Changing a minibinder against the global nitrogen regulator of Bacteroidota

The surface this binder covers on its target, the global nitrogen regulator from Bacteroidota, is part strand and part helix. The strands offer aromatic side chains and exposed backbone, the helices add a run of hydrophobic residues, and a nearby loop carries charges of both signs.

The target sequence: MIQPIHKLFSQLEPALLSQIEKQGTIKEIPAGEILMRTGQYVKSTMLVLEGMVKIFRENEEGDEFLMYYLQPGEACAISLVCASKMEASKVMAKTMEPTTVLMIPIQLMDEWMAKYKSWYYFVLETYRNRFEELLELIDNIAFRNMDERLLFYLQRHAQVNQTSTIQLSHQQIADELNSSREVISRLLKKLEQRKIVALHRNFIELKQISAEK

Our starting point, a 72-residue minibinder: SLRFTEDMSLEELYEFFESGDYSDVAREAKRRGVDLSVIYKLLENMEIYLKIGDFEIFERLKKLFFEVLENN

Here is the predicted structure of the unmutated complex.
Amino acid sequence: MIQPIHKLFSQLEPALLSQIEKQGTIKEIPAGEILMRTGQYVKSTMLVLEGMVKIFRENEEGDEFLMYYLQPGEACAISLVCASKMEASKVMAKTMEPTTVLMIPIQLMDEWMAKYKSWYYFVLETYRNRFEELLELIDNIAFRNMDERLLFYLQRHAQVNQTSTIQLSHQQIADELNSSREVISRLLKKLEQRKIVALHRNFIELKQISAEK
Amino acid sequence: SLRFTEDMSLEELYEFFESGDYSDVAREAKRRGVDLSVIYKLLENMEIYLKIGDFEIFERLKKLFFEVLENN
């Protein structure tokens, strides 16, 4: 059952909801349909009313690289930026289940950004959500890579100096690894919990000197 | 070599994103074992903030992009 537009987009002002109903075209699409192919000119932005749309990139071998899913109440972020000119899509869009979308001519986007404060905030929130999702993902990747780099750094330091005693401050290690003292301290504590190091007031004792071959 | 570099001019950046040709970036990321989904999300976010003129956020994203590539 399709939710009323005013419930899904309750943040939008009534004048804009009226325009959406007048200017938008509703399309019902079966599961597994391609809505947008790479290289296709973008003529409309999509608001999802029901179902789910996968936004992804595809390589020449057909491998899919997920960008994000669009759920009811969401719009494709990049299509909101391209309002002044028709641009070719860089992404694929496919329905993952029976999906209902509202198609809005892309030419209306500049006008709505200028005229409707609620549209302006909807667009900014869409961008902010994608940005914050990316930052969270990168933080998880950076921490994971950083503990490998930290362990390798400590093992090299021990080998070069022929001692398992590392007389470096957390700040000195952070500077060497282009990180912060706080991140290095947290990672060192994790290594201590795993019994790979012992943390002392003025030095770090490495319990695991050799890297596996 | 990688066509997307830290010292590109604004004109070169706009041309890069308008082209949509990320093949050199994708090949380098694959060679380094970096997740292509992450790289494509970074590129999309950079394009958005470049086009709306938020250069502070754009430069932060660009810095993150090269940090992600270098962490391998």

Every structure and binding effect we discuss is computed, and none is measured. The binder's third helix makes most of the contacts, with support from the fourth. Each trial changes the best design so far, the parent, and is compared with it.

We begin in the third helix with E44F, and predicted affinity falls. The glutamate lies against target M67, Y68 and I78 and hydrogen bonds to Y68. Phenylalanine keeps those neighbours but cannot make the bond, which suggests that the polar tip matters here. We keep the starting design.

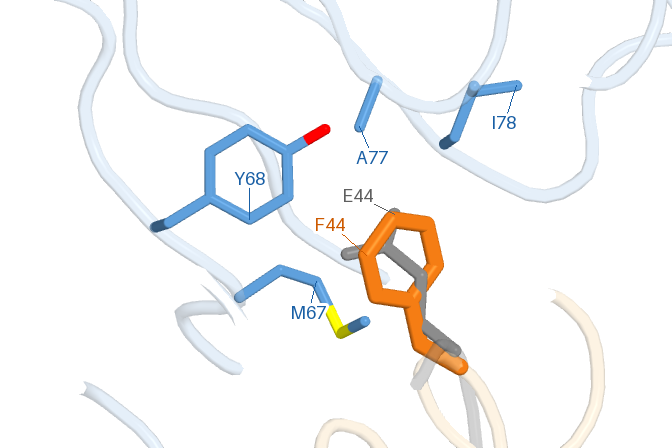
E44F with target M67, Y68 and I78, showing the old side chain in gray, the new in orange and target residues in blue. In every panel, a dashed line is a polar contact in that particular model; the discussion ignores those that don't recur across predictions.

Trial 2 combines V25F, Y40S, K41F and E44S, and scores far below the parent. V25, in the second helix, has no steady target contact, but Y40, K41 and E44 all meet target M67. The variant has no reliable bound structure. Shrinking Y40 and E44 plausibly hollows out the interface, though we cannot single out a cause.

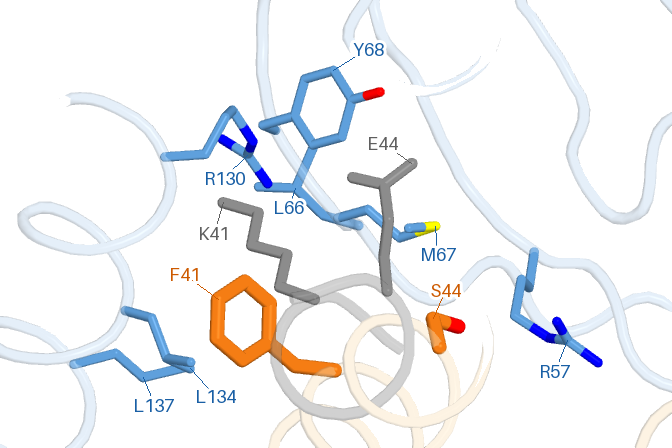
K41F and E44S near target M67, Y68 and L137.

With F17L, K41Q, E47D and L61H in trial 3, predicted affinity falls steeply. In the parent, F17's backbone and E47's charge engage target K90, K41 touches target M67 and L137, and L61 meets target F131. The model cannot place this variant with confidence, so we cannot tell which disturbance matters.

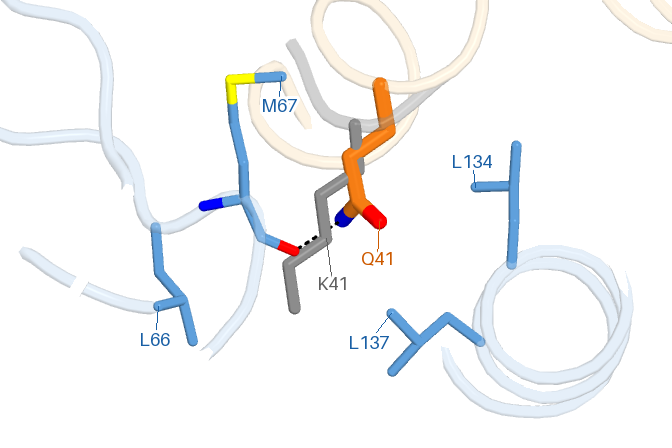
K41Q beside target L66, M67, L134 and L137.

Trial 4, Y40W, is less likely to bind, by the model. Tyrosine rests against target R57, F65 and M67 on the strands, whereas tryptophan loses F65. Elsewhere the binder gains contact with target I141 and A142, but its Y49 and I57 leave target F131. Perhaps the larger ring shifts how the binder sits.

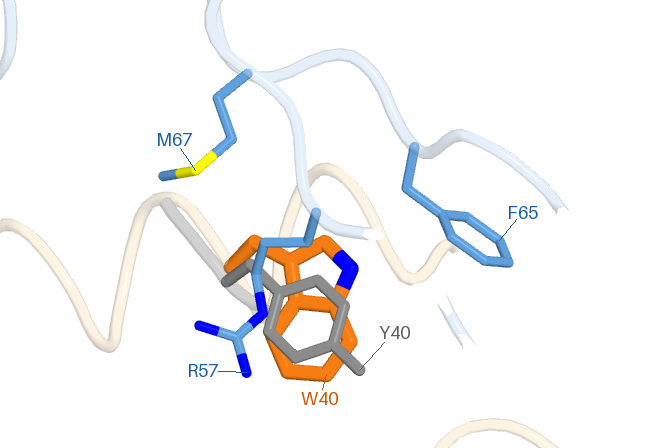
Y40W with target R57, F65 and M67.

In trial 5 the change is K41N, and predicted affinity rises. Asparagine keeps lysine's contacts with target M67 and L137 and adds a hydrogen bond to the M67 backbone, while binder D35 reaches target I141. A short, neutral amide probably suits this spot because it can pair with backbone without bringing a charge among hydrophobic neighbours. K41N is carried forward.

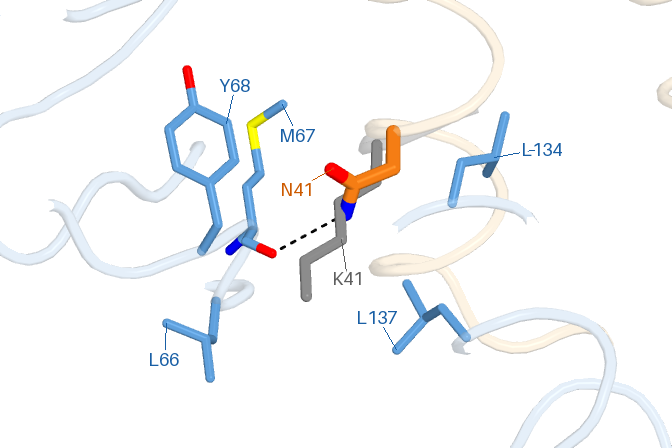
K41N among target L66, M67, Y68 and L137.

Trial 6 pairs N45A with Y49F in the third helix and scores far below this new parent. N45 and Y49 had hydrogen bonded to the backbone of target F131 and Y127, respectively. Neither replacement can do so: alanine only grazes target L134, and phenylalanine only brushes Y127. The lost bonds and looser fit seem to outweigh gains elsewhere, including a salt bridge from binder E44 to target R130.

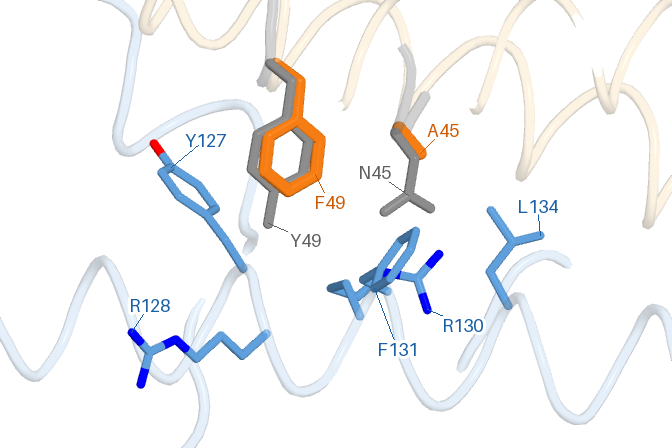
N45A and Y49F with target Y127, F131 and L134.

Trial 7 brings D35W, V38Y, Y40Q and N72L, and the model finds binding much less likely. In the parent, D35 touches target I141, V38 nestles among target L137, I141 and A142, and Y40 covers the strands, while the terminal N72 has no steady partner. No dependable complex emerges, so crowding at 38 and the missing ring at 40 are only possible explanations.

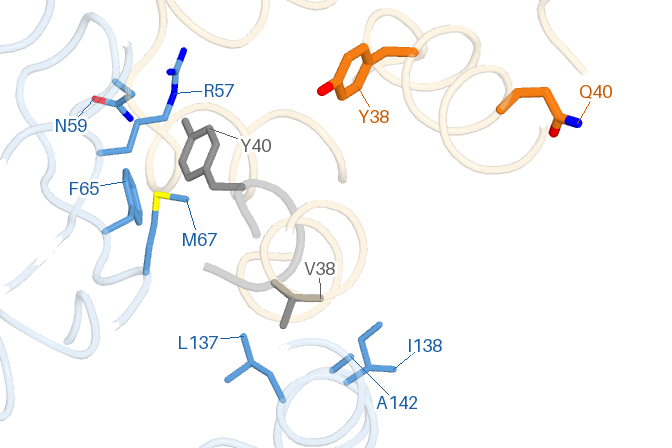
V38Y and Y40Q, laid onto the earlier design's pose, with target R57, F65, M67, L137 and A142.

Y40M, N41R, L42H and N45D make up trial 8, where predicted affinity falls sharply. These positions had met the target's strands and its helical L134, L137 and I138. The variant's placement is uncertain, but putting charged and polar groups against such a hydrophobic helix is likely to be costly.

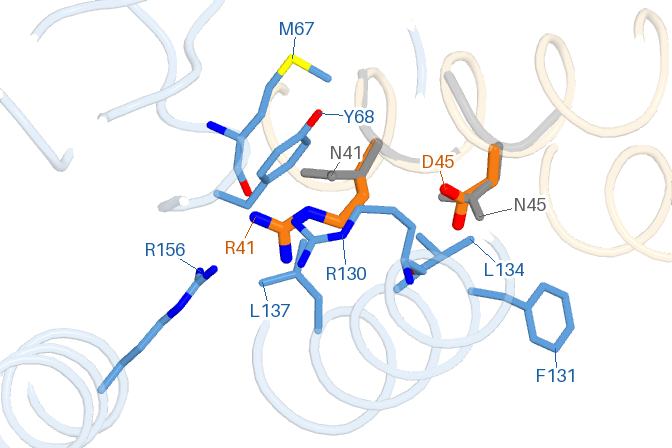
N41R and N45D, laid onto the earlier design's pose, with target M67, R130, F131, L134 and L137.

Trial 9 makes G20R in a binder loop and scores below the parent. Glycine's backbone hydrogen bonds to target R57. Arginine gives that up to touch target A88 and K90, and binder Y49 loses its bond to target Y127. The loop may need glycine's flexibility, or a positive charge may sit poorly near R57 and K90.

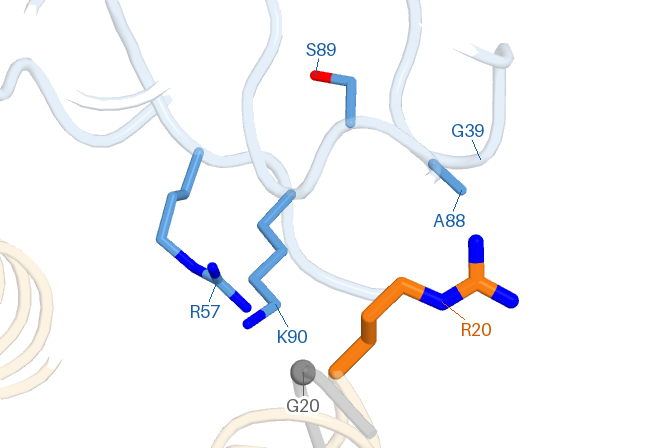
G20R near target R57, A88 and K90.

Trial 10, with L36K, S37M, V38A and E44D, is far less likely to bind, by the model. In the parent, L36 touches target F65, S37 hydrogen bonds to the backbone of target L66, V38 meets target L137, and E44 bonds to target Y68. Methionine lacks serine's hydroxyl and aspartate has less reach than glutamate, but without a trustworthy structure these remain guesses at the cause.

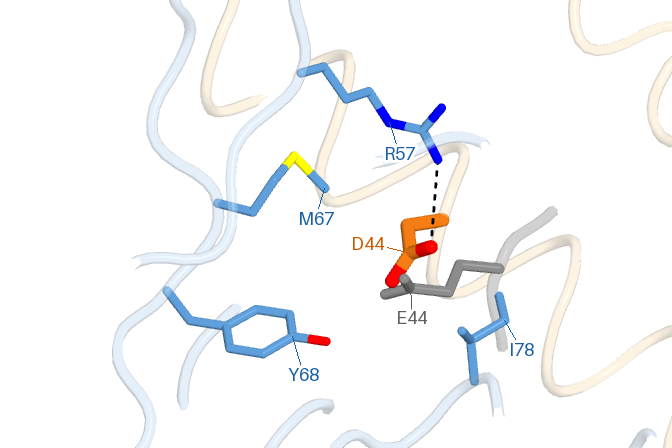
E44D with target M67, Y68 and I78.

Y40F and N72Q, in trial 11, leave predicted affinity about the same. Phenylalanine keeps tyrosine's contacts with target R57, F65 and M67, suggesting that the ring matters more than the hydroxyl. Position 72 still has no steady contact. The fourth helix gains contact with target A142 and F143, while binder Y49 loses its backbone bond and I57 leaves target F131. The parent stays.

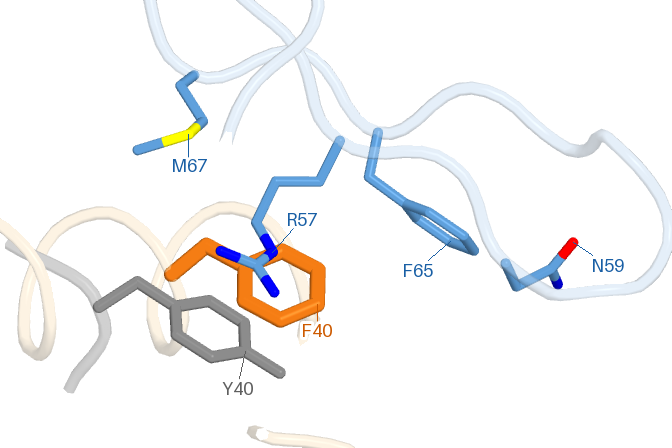
Y40F beside target R57, F65 and M67.

Trial 12 joins N45V with N72Q and scores above the parent. Valine gives up the hydrogen bond to the backbone of target F131 but fits against target R130, F131 and L134. Binder E44 gains a salt bridge to R130, and binder V68 meets target A142 and F143. Since Q72 makes no steady contact, valine's hydrophobic fit is the likelier cause, though it is not tested alone. Alanine, tried here earlier, may have been too small. Both changes are carried forward.

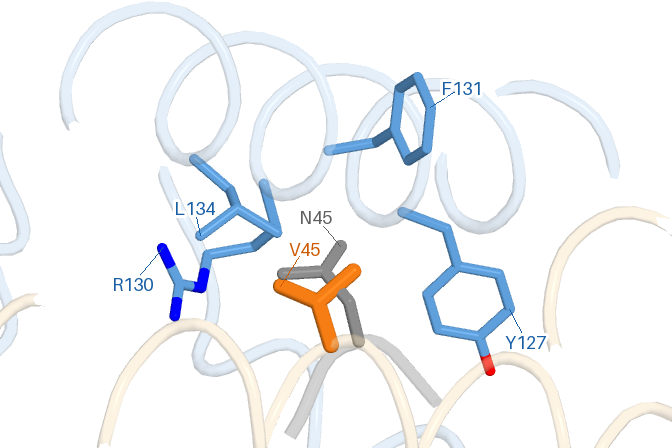
N45V among target Y127, R130, F131 and L134.

Trial 13, F66D, scores about level with the parent. Neither side chain at this fourth-helix position steadily touches the target, which may be why so drastic a swap matters little. Binder V68 loses contact with target F143, and the change is not kept.

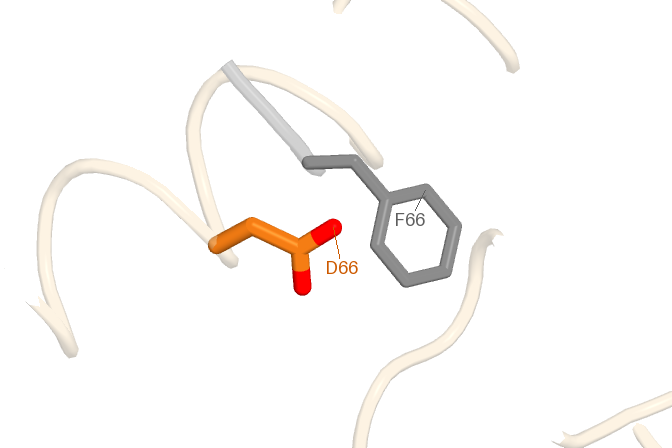
F66D, with no target residue close enough to draw.

With V25I in trial 14, predicted affinity is essentially unchanged. This adds a little bulk in the second helix, with no steady target contact before or after. We keep the parent.

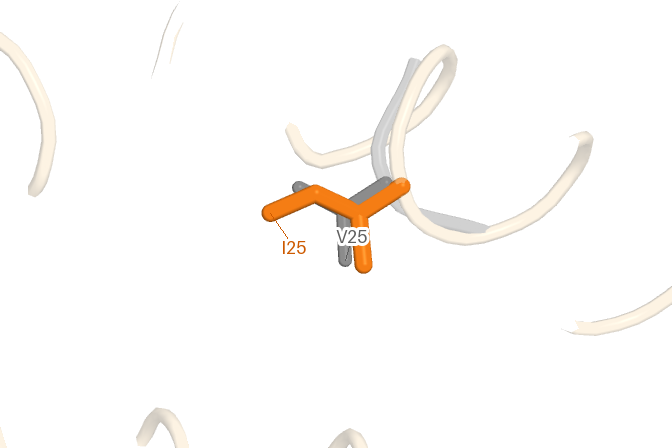
V25I, with the old binder laid onto the new pose and no target residue close enough to draw.

Trial 15 combines Y14I, D24E, I57K and K63D, and the design is more likely to bind, by the model. Positions 14, 24 and 63, in the first, second and fourth helices, have no steady target contact either way. Lysine at 57 touches target F131 as isoleucine did, and binder I48 gains contact with target I78. These contacts do not clearly explain the improvement. All four changes are kept.

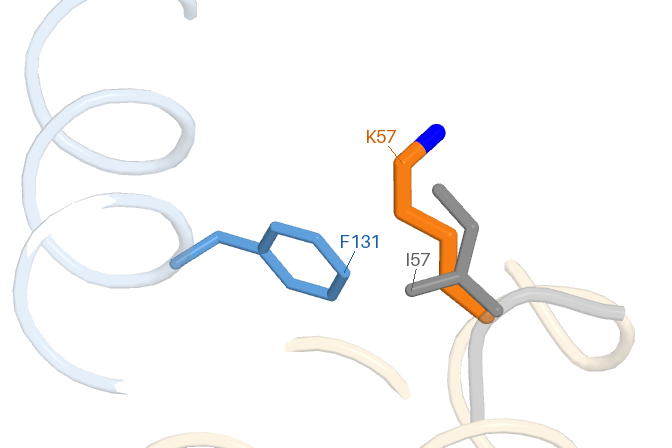
I57K beside target F131.

That gives the best design overall, which scores far above the start and carries Y14I, D24E, K41N, N45V, I57K, K63D and N72Q.

Its sequence: SLRFTEDMSLEELIEFFESGDYSEVAREAKRRGVDLSVIYNLLEVMEIYLKIGDFEKFERLKDLFFEVLENQ

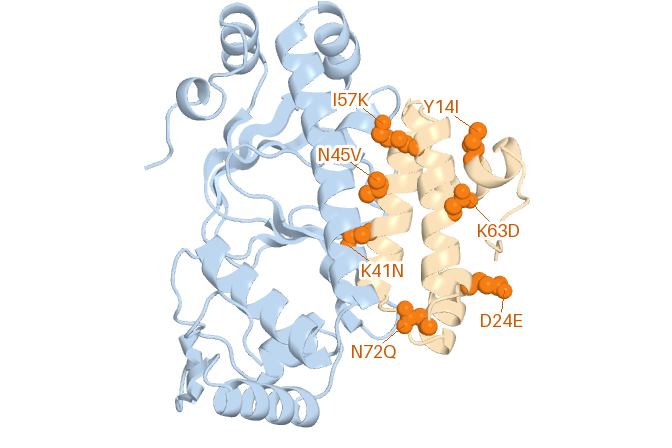
The final complex, with the target pale blue, the binder pale orange and side chains that differ from the start as orange spheres.

So what does this target want? The predictions favor a binder whose third helix spans its strands and helices. Toward the strands, they favor tyrosine or phenylalanine at 40, a short amide at 41 to bond with the backbone of target M67, and glutamate at 44 to reach target Y68 and R130. Toward the helices, they appear to favor a compact hydrophobic residue such as valine at 45. The best design also retains V38, L42, I48 and Y49 against the target's hydrophobic surface, S37 bonded to strand backbone, and E47 and K51 paired with target K90 and E87, though none of these is tested alone.

The predictions argue against tryptophan at 40, phenylalanine at 44 and arginine at 20. They are least favorable to combinations that strip bulk and hydrogen bonds from the third helix or set new charges against the target's hydrophobic patch.